Interviewer: The target is 50S ribosomal protein L14e: MPAFSVGRICVKKRGREKGLRCVIVDEIDENYVLVTGPKKLSGVRRRRVNVDHLAPTEKAVRIRRGASDQDVLAALTRANLTSFLSGLPETPKSQEGEVPGNPSK

The starting binder is this nanobody: QVQLQESGGGLVQAGGSLRLSCAASGYTSSIFVMGWYRQAPGKEREFVAAINRGGITNYADSVKGRFTISRDNAKNTVYLQMNSLKPEDTAVYYCAALTLTGSIYDYWGQGTQVTVSS

This is the structural model for those sequences.
Amino acid sequence: MPAFSVGRICVKKRGREKGLRCVIVDEIDENYVLVTGPKKLSGVRRRRVNVDHLAPTEKAVRIRRGASDQDVLAALTRANLTSFLSGLPETPKSQEGEVPGNPSK
Amino acid sequence: QVQLQESGGGLVQAGGSLRLSCAASGYTSSIFVMGWYRQAPGKEREFVAAINRGGITNYADSVKGRFTISRDNAKNTVYLQMNSLKPEDTAVYYCAALTLTGSIYDYWGQGTQVTVSS
């Protein structure tokens, strides 16, 4: 149950999207869940996936069952998990402008 | 194990273009993200651009619209097309890779120098 529950972040194990990260947004039945990247964030399309084709991670985000891609993105942003989903770094401009005491390395 | 080799650096006048390449070898099926960082003298290393295996890209604000990252999966190579170069783009450019199971960029190239003269 906790492994493939709504909000769990998983890695796709099969197919064209293999290795990409996604969020479970709905539980369809004992074998199938609905996932999304969202596509704009991680490249995973919103679709039904067999749980045997997912590897759960220890990370999760709080969302309602059936959450839209927009709501999933907002929840990931609040949890600081967008970079984990995409693998892409946050924009450095925000970091440079917001850390006045950052020492030179 | 993954090895990264940069190429394409050099000296160019402001307004010019260069194309950097980063070839990955070894256990390349483990690569999730490849990207570019740069370090100018006296400054911290900063993010430039990255692309994940799903084709999703991100860019530092300072290079958006001028730089384009792309990849050739068949060659395990990423490219950084740098247009409209400015003197402030002068730096050592490093290729980096994040693996499917990694949480940080574990693999780095040795760097290639880009110098933009005014």
């Amino acid at each position: 149950m906790p492994a493939f529950s709504v909000g769990r972040i998983c890695v796709k194990k099969r197919g064209r999207e293999k290795g990409l990260r996604c969020v479970i947004v709905d539980e369809i039945d004992e074998n199938y869940v609905l996932v999304t990247g969202p596509k704009k964030l991680s490249g995973v399309r919103r679709r039904r996936v067999n749980v045997d084709h997912l590897a759960p991670t220890e990370k999760a985000v709080r969302i309602r069952r059936g959450a839209s891609d927009q709501d999933v993105l907002a929840a990931l942003t609040r949890a600081n998990l967008t970079s984990f989903l995409s693998g892409l770094p946050e924009t450095p401009k925000s970091q440079e402008g917001e850390v006045p005491g950052n020492p030179s390395k | 194990q993954v090895q990264l080799q940069e190429s394409g650096g050099g000296l160019v006048q402001a307004g010019g273009s260069l194309r950097l390449s980063c070839a990955a070898s070894g256990y390349t099926s483990s690569i999730f993200v490849m990207g570019w960082y740069r370090q100018a003298p006296g400054k911290e290393r900063e993010f430039v651009a990255a692309i994940n295996r799903g084709g999703i890209t991100n860019y530092a604000d300072s290079v958006k619209g001028r730089f384009t990252i792309s990849r050739d999966n068949a060659k395990n190579t990423v490219y950084l097309q740098m247009n409209s170069l400015k003197p402030e783009d002068t730096a050592v450019y490093y290729c980096a890779a994040l693996t499917l199971t990694g949480s940080i960029y574990d693999y780095w190239g040795q760097g290639t120098q880009v110098t933009v003269s005014s």

Designer: All structures and effects here are computed rather than measured, and real binding may differ.

Interviewer: Numbering sequentially along each chain, if we make p.Phe32Tyr + p.Ile56Thr in the binder, do we lose affinity?

Designer: Yes, predicted affinity falls. Phe32 in CDR1 rests against target Arg21, Ser86 and Gly87, and Ile56 in CDR2 against target Leu41, Ser42, Gly43 and Leu88. The variant has no reliable pose. Added polarity may disturb either patch, and the starting design remains the current lead.

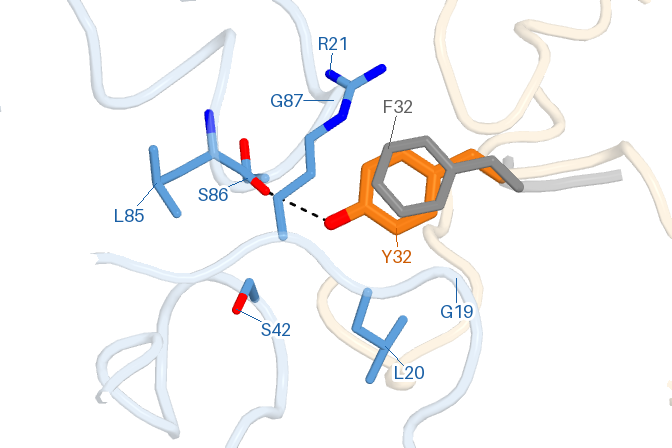
The p.Phe32Tyr site, with the old side chain gray, the new one orange and target residues, including Arg21, Ser86 and Gly87, blue. In every panel, a dashed line is a polar contact in that particular model; the description keeps to bonds found in a majority of the models.

Interviewer: Would the p.Ile51Val + p.Thr57Ser variant outcompete the current lead?

Designer: Plausibly not; they look evenly matched in the prediction. Both CDR2 positions only graze target Leu88, before and after, so trimming a methyl group from each probably removes little that matters. The current lead stays.

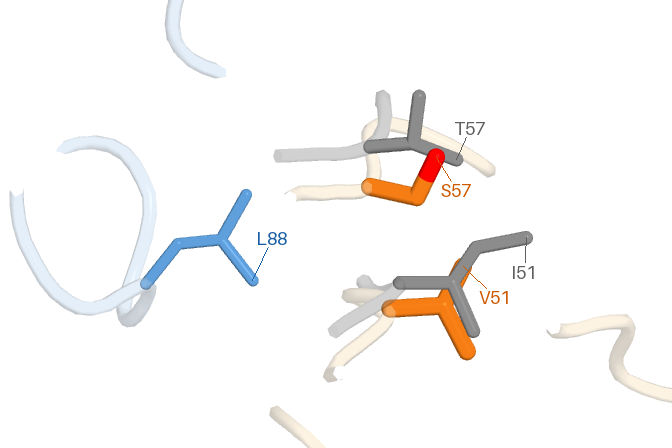
Mutations p.Ile51Val + p.Thr57Ser beside target Leu88.

Interviewer: Could p.Tyr105Ile cost the binder some of its grip?

Designer: Yes, the modelled grip loosens. Tyr105 in CDR3 only brushes target Gly87 and Pro89, yet with isoleucine the binder cannot be placed with confidence. Such faint contacts don't explain the loss.

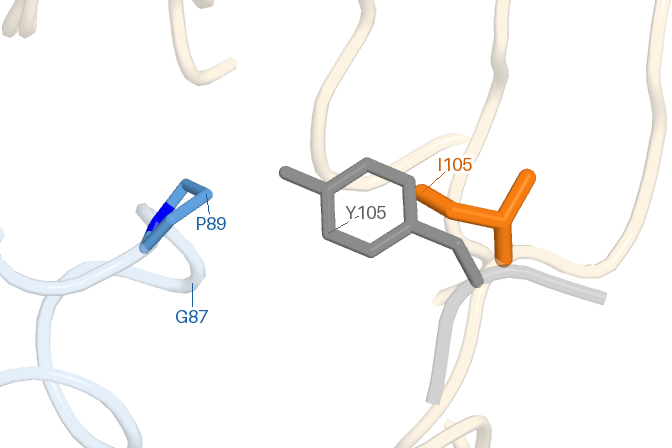
Mutation p.Tyr105Ile with target Gly87 and Pro89.

Interviewer: Does p.Leu100Val favour binding or disfavour it?

Designer: It strongly favours predicted binding, and this variant becomes the current lead. Either side chain at this CDR3 position lies against target Gly19, while the backbone hydrogen-bonds to target Arg21. The unchanged contacts don't account for the gain. Perhaps the shorter, beta-branched valine steadies the backbone in a shape suited to that bond.

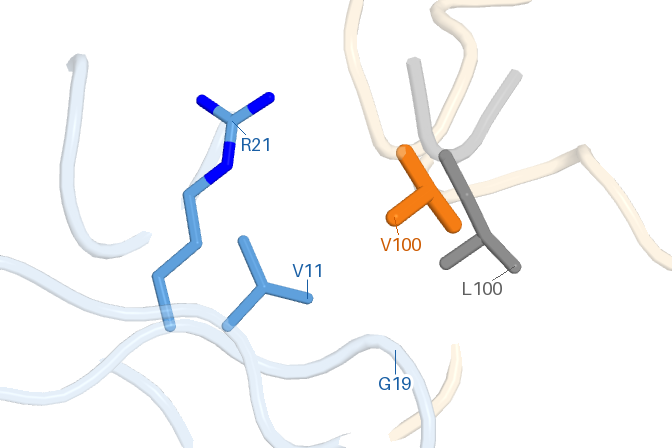
Mutation p.Leu100Val with target Val11, Gly19 and Arg21.

Interviewer: If we add p.Val33Ala + p.Asn58Lys, do we lose affinity?

Designer: No, we are predicted to gain it, and both mutations join the current lead. Ala33 in CDR1 touches target Gly87, as valine does. Lys58 in CDR2 keeps asparagine's contact with target Leu88 and its hydrogen bond to the Pro89 backbone, and also reaches target Thr91. The backbone of binder Thr99 gains a hydrogen bond to target Arg21. Lysine's reach may help, but neither mutation can be credited alone.

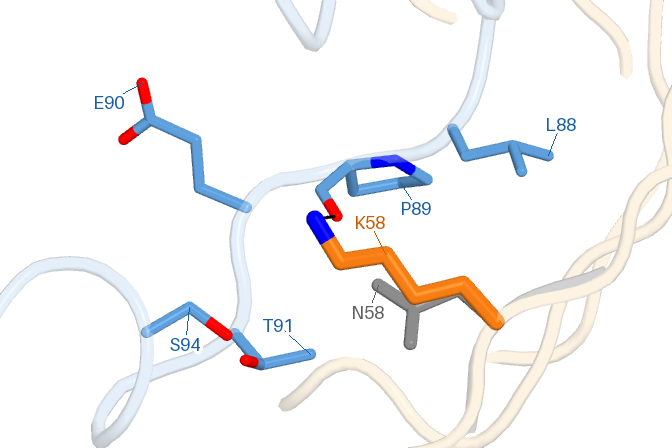
Mutation p.Asn58Lys with target Leu88, Pro89, Glu90 and Thr91.

Interviewer: Would the p.Ala33His + p.Gly54Met variant outcompete the current lead?

Designer: No, it is expected to lose by a wide margin. Binder Ala33 sits against target Gly87, and Gly54 in CDR2 skims target Leu20. Both replacements are much bulkier, and no dependable pose emerges, so crowding at either site is possible.

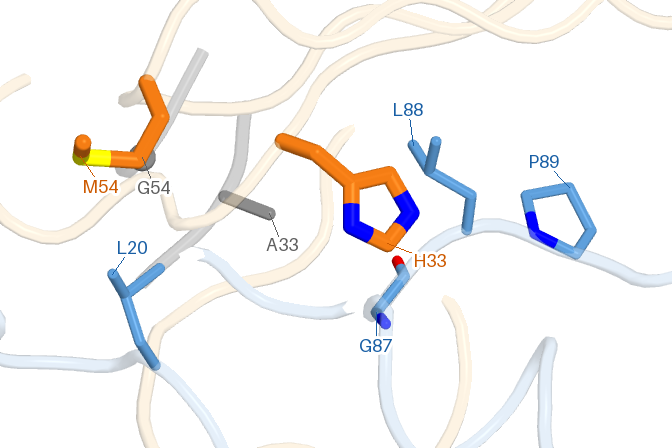
Mutations p.Ala33His + p.Gly54Met with target Leu20, Gly87, Leu88 and Pro89.

Interviewer: Could p.Phe32Leu + p.Leu98Tyr cost the binder some grip?

Designer: Yes, the predicted grip loosens sharply. Binder Leu32 keeps target Arg21, Ser86 and Gly87 but misses Leu20, which phenylalanine reaches in the current lead. Position 98 in CDR3 still meets target Gly87. Elsewhere, binder Asn52 moves a hydrogen bond from the backbone of target Ser42 to that of Leu41 and picks up Leu88. Binder Arg53 loses its bond to target Lys18, and binder Ile56 leaves target Leu41. The interface seems to shift, though this pair alone can't tell us which mutation is responsible.

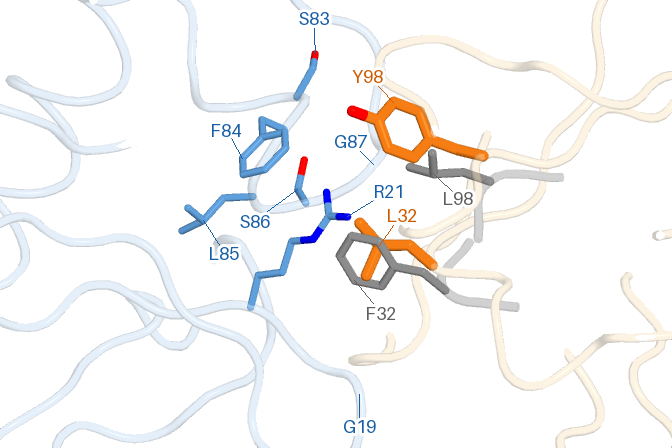
Mutations p.Phe32Leu + p.Leu98Tyr with target residues including Arg21, Ser86 and Gly87.

Interviewer: Does p.Phe32Asn + p.Gly102Asn favour binding or disfavour it?

Designer: It disfavours it in the prediction. Binder Asn32 trades the ring's packing against target Leu20, Arg21, Ser86 and Gly87 for a hydrogen bond to the backbone of target Gly19, which binder Arg53 stops touching. Position 102 in CDR3 keeps its backbone bond to target Arg21. Lost nonpolar packing is a plausible cause, but it isn't isolated.

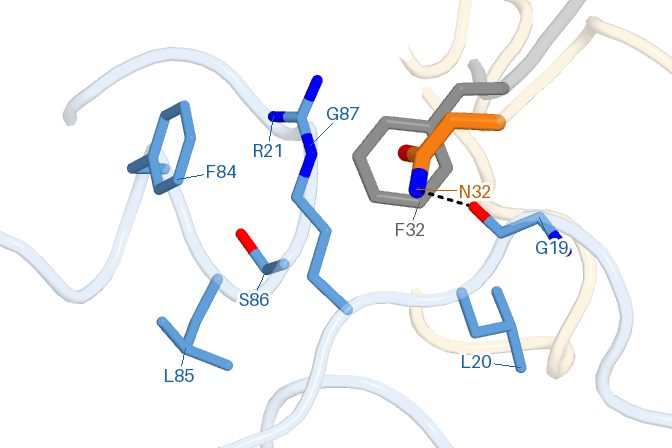
Mutation p.Phe32Asn with target residues including Gly19, Leu20 and Arg21.

Interviewer: If we make p.Tyr105His, do we lose affinity?

Designer: Yes, computed affinity falls steeply. In the current lead, Tyr105 hydrogen-bonds to the backbone of target Gly87 and leans on target Pro89. Histidine holds no lasting contact, probably because it is too short. Binder Arg53 also loses target Gly19, and binder Ile56 loses target Ser42.

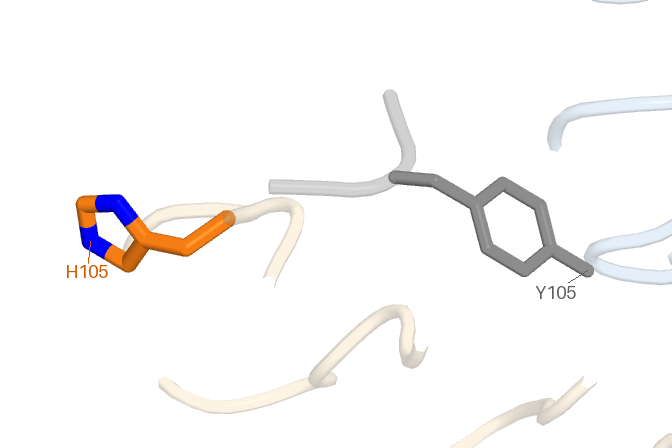
Mutation p.Tyr105His, with the old binder laid onto the new pose and no target residue near enough to draw.

Interviewer: Would the p.Phe32Gln + p.Lys58Phe variant outcompete the current lead?

Designer: No, it is predicted to lose heavily, and its pose is uncertain. Glutamine brings a polar group where the binder packs against target Leu20 and Arg21. Phenylalanine puts a rigid ring where flexible lysine follows target Leu88, Pro89 and Thr91. Either could be at fault.

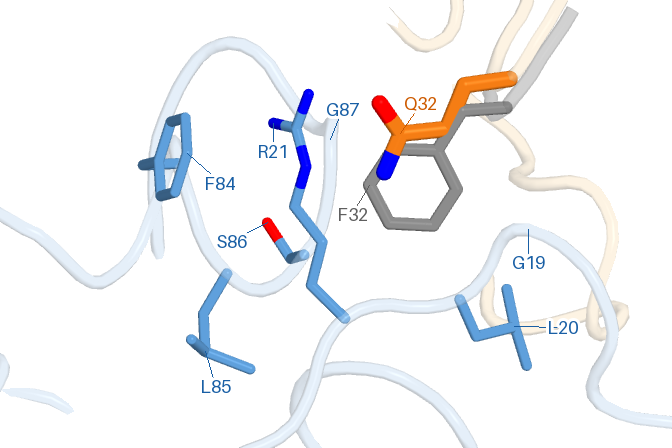
Mutation p.Phe32Gln with target residues including Leu20, Arg21, Ser86 and Gly87.

Interviewer: Could p.Leu98Asn cost the binder some grip?

Designer: Yes, the modelled grip loosens greatly. Leucine's packing against target Gly87 gives way to a hydrogen bond with that residue's backbone. Binder Phe32 picks up target Leu85, but binder Asn52 loses its bond to target Ser42. An amide must shed water to bond here, so the new bond may not repay the lost packing.

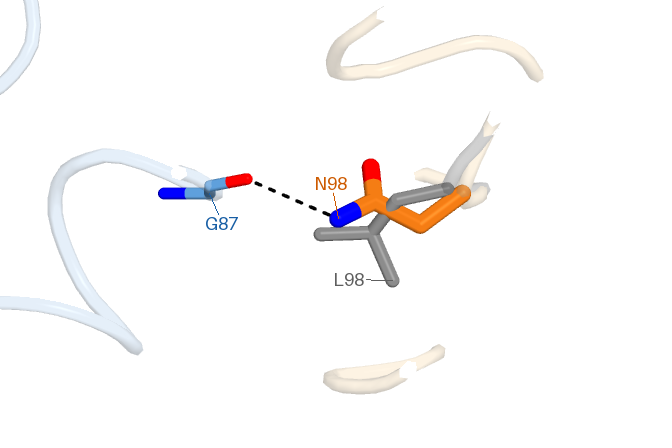
Mutation p.Leu98Asn beside target Gly87, with the old binder laid onto the new pose.

Interviewer: Does p.Tyr59Phe + p.Leu98Tyr favour binding or disfavour it?

Designer: It strongly disfavours predicted binding. Position 59 in CDR2 gives up a marginal touch on target Thr91, while binder Tyr98 still meets target Gly87. Binder Asn52 loses its bond to target Ser42, and binder Arg53 loses target Lys18 and Gly19. Both Tyr98 variants disturb CDR2, suggesting that the larger ring displaces the binder, although neither tests it alone.

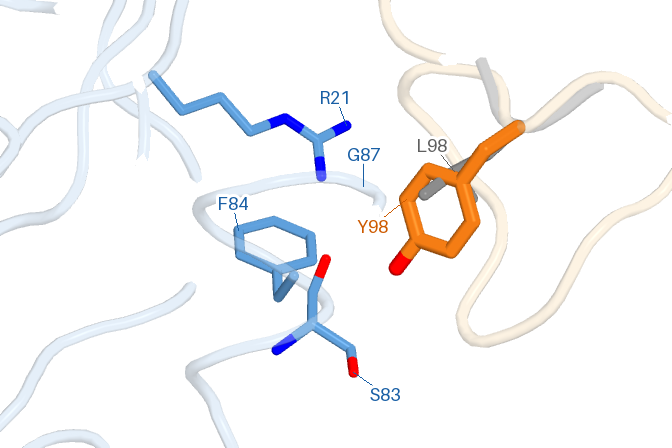
Mutation p.Leu98Tyr with target Arg21, Ser83, Phe84 and Gly87, the old binder laid onto the new pose.

Interviewer: If we make p.Tyr105Lys, do we lose affinity?

Designer: Yes, expected affinity drops a long way, and no trustworthy pose remains. Lysine has length, but a flexible, charged chain is probably a poor substitute for a ring that lies against target Pro89 while holding a hydroxyl near target Gly87.

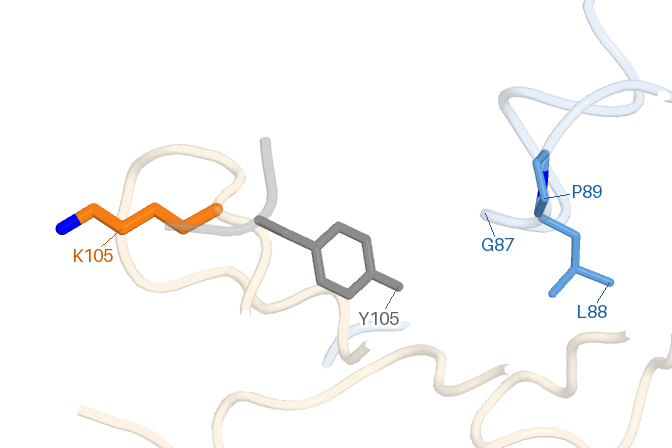
Mutation p.Tyr105Lys with target Gly87, Leu88 and Pro89.

Interviewer: Would the p.Asn52His + p.Ile56Tyr variant outcompete the current lead?

Designer: No, the prediction puts it far behind. In CDR2, Asn52 bridges the backbones of target Ser42 and Ser86 with hydrogen bonds, and Ile56 fits against target Leu41 through Gly43 and Leu88. Rings may be too large here, but without a convincing pose or separate variants, that is an inference.

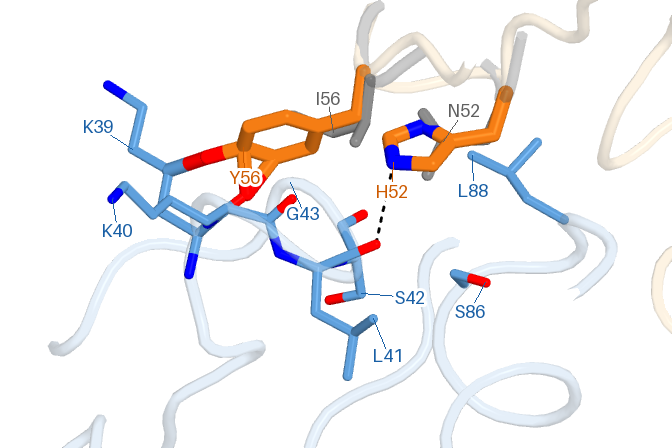
Mutations p.Asn52His + p.Ile56Tyr with target residues including Leu41, Ser42, Ser86 and Leu88.

Interviewer: Could p.Tyr105Ile, now on the current lead, cost some grip?

Designer: Yes, the computed grip is much looser. Isoleucine keeps neither the bond to target Gly87 nor the contact with target Pro89, and binder Thr99 loses its backbone bond to target Arg21. Hydrophobicity alone apparently cannot replace tyrosine's shape and hydroxyl.

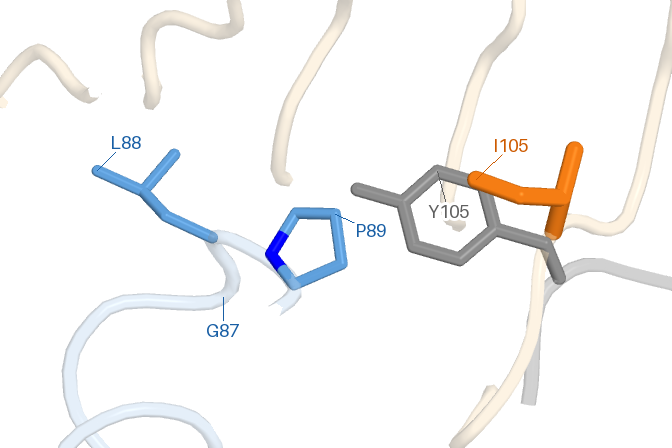
Mutation p.Tyr105Ile with target Gly87, Leu88 and Pro89.

Interviewer: Does p.Thr101Asp favour binding or disfavour it?

Designer: It disfavours modelled binding. Both residues at this CDR3 position scarcely reach target Arg21, and aspartate forms no salt bridge with it. The contacts leave the loss unexplained.

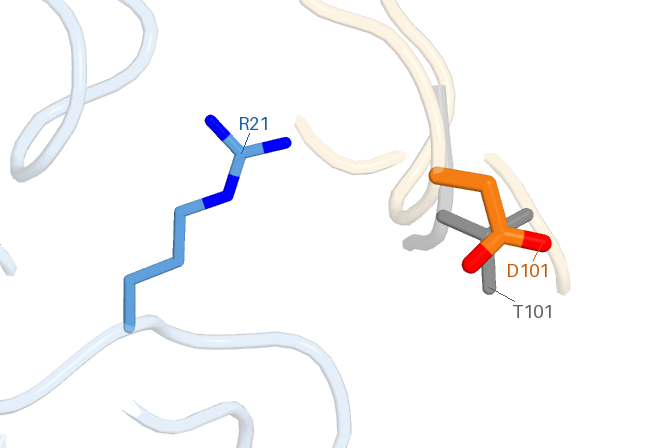
Mutation p.Thr101Asp beside target Arg21.

Interviewer: If we make p.Phe32Leu alone, do we lose affinity?

Designer: No, predicted affinity rises, and this becomes the current lead. Binder Leu32 keeps target Leu20 and Arg21 while releasing Ser86 and Gly87, and binder Ala33 also leaves target Gly87. In return, framework Tyr37 meets target Val99, and binder Lys58 forms a salt bridge with target Glu90. A smaller nonpolar side chain may let the binder settle differently. This also points to Tyr98, alone or in combination, as the problem in p.Phe32Leu + p.Leu98Tyr.

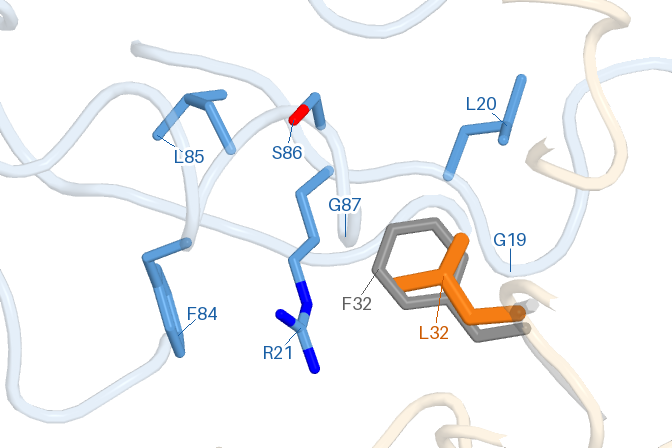
Mutation p.Phe32Leu with target residues including Leu20, Arg21, Ser86 and Gly87.

Interviewer: Which design comes out best overall?

Designer: The one carrying p.Phe32Leu + p.Val33Ala + p.Asn58Lys + p.Leu100Val. It has a confidently modelled interface and is predicted to bind far better than the start.

Its sequence is: QVQLQESGGGLVQAGGSLRLSCAASGYTSSILAMGWYRQAPGKEREFVAAINRGGITKYADSVKGRFTISRDNAKNTVYLQMNSLKPEDTAVYYCAALTVTGSIYDYWGQGTQVTVSS

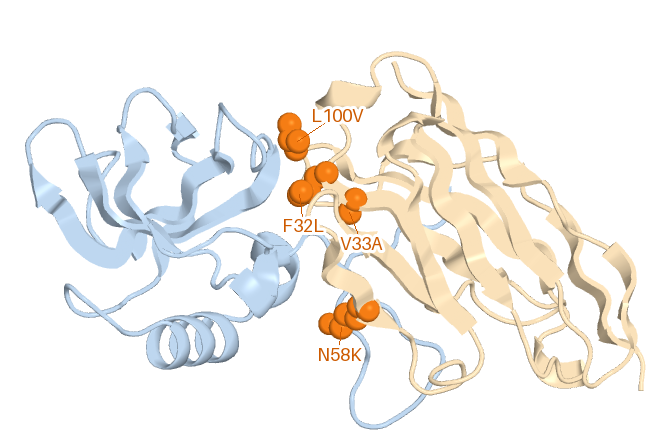
The whole final complex, with the target pale blue, the binder pale orange and side chains that differ from the start as orange spheres.

Interviewer: So what does this target want from a binder?

Designer: The predictions favour snug packing combined with hydrogen bonds that involve backbone. Along target Lys18 to Arg21, they prefer leucine to phenylalanine at binder position 32, and valine to leucine at 100. Binder Arg53 bonds to the target Lys18 backbone, while the backbones of binder Thr99, Val100 and Gly102 hold target Arg21.

Along target Ser86 to Thr91, they favour a medium nonpolar side chain at binder position 98, as in leucine, and tyrosine's ring and hydroxyl at 105. Long, positive Lys58 suits target Glu90, though it arrives together with small Ala33. The binder's compact, polar Asn52 and nonpolar Ile56 tie this stretch to target Leu41 through Gly43.

The predictions argue against replacing binder Tyr105, or placing asparagine at 98 or aspartate at 101. Less certainly, because those mutations come in pairs, they discourage polar residues at 32, threonine at 56, and bulky replacements at 33, 52, 54, 56, 58 and 98. A new hydrogen bond is no assurance of a predicted gain when it comes at the cost of nonpolar packing.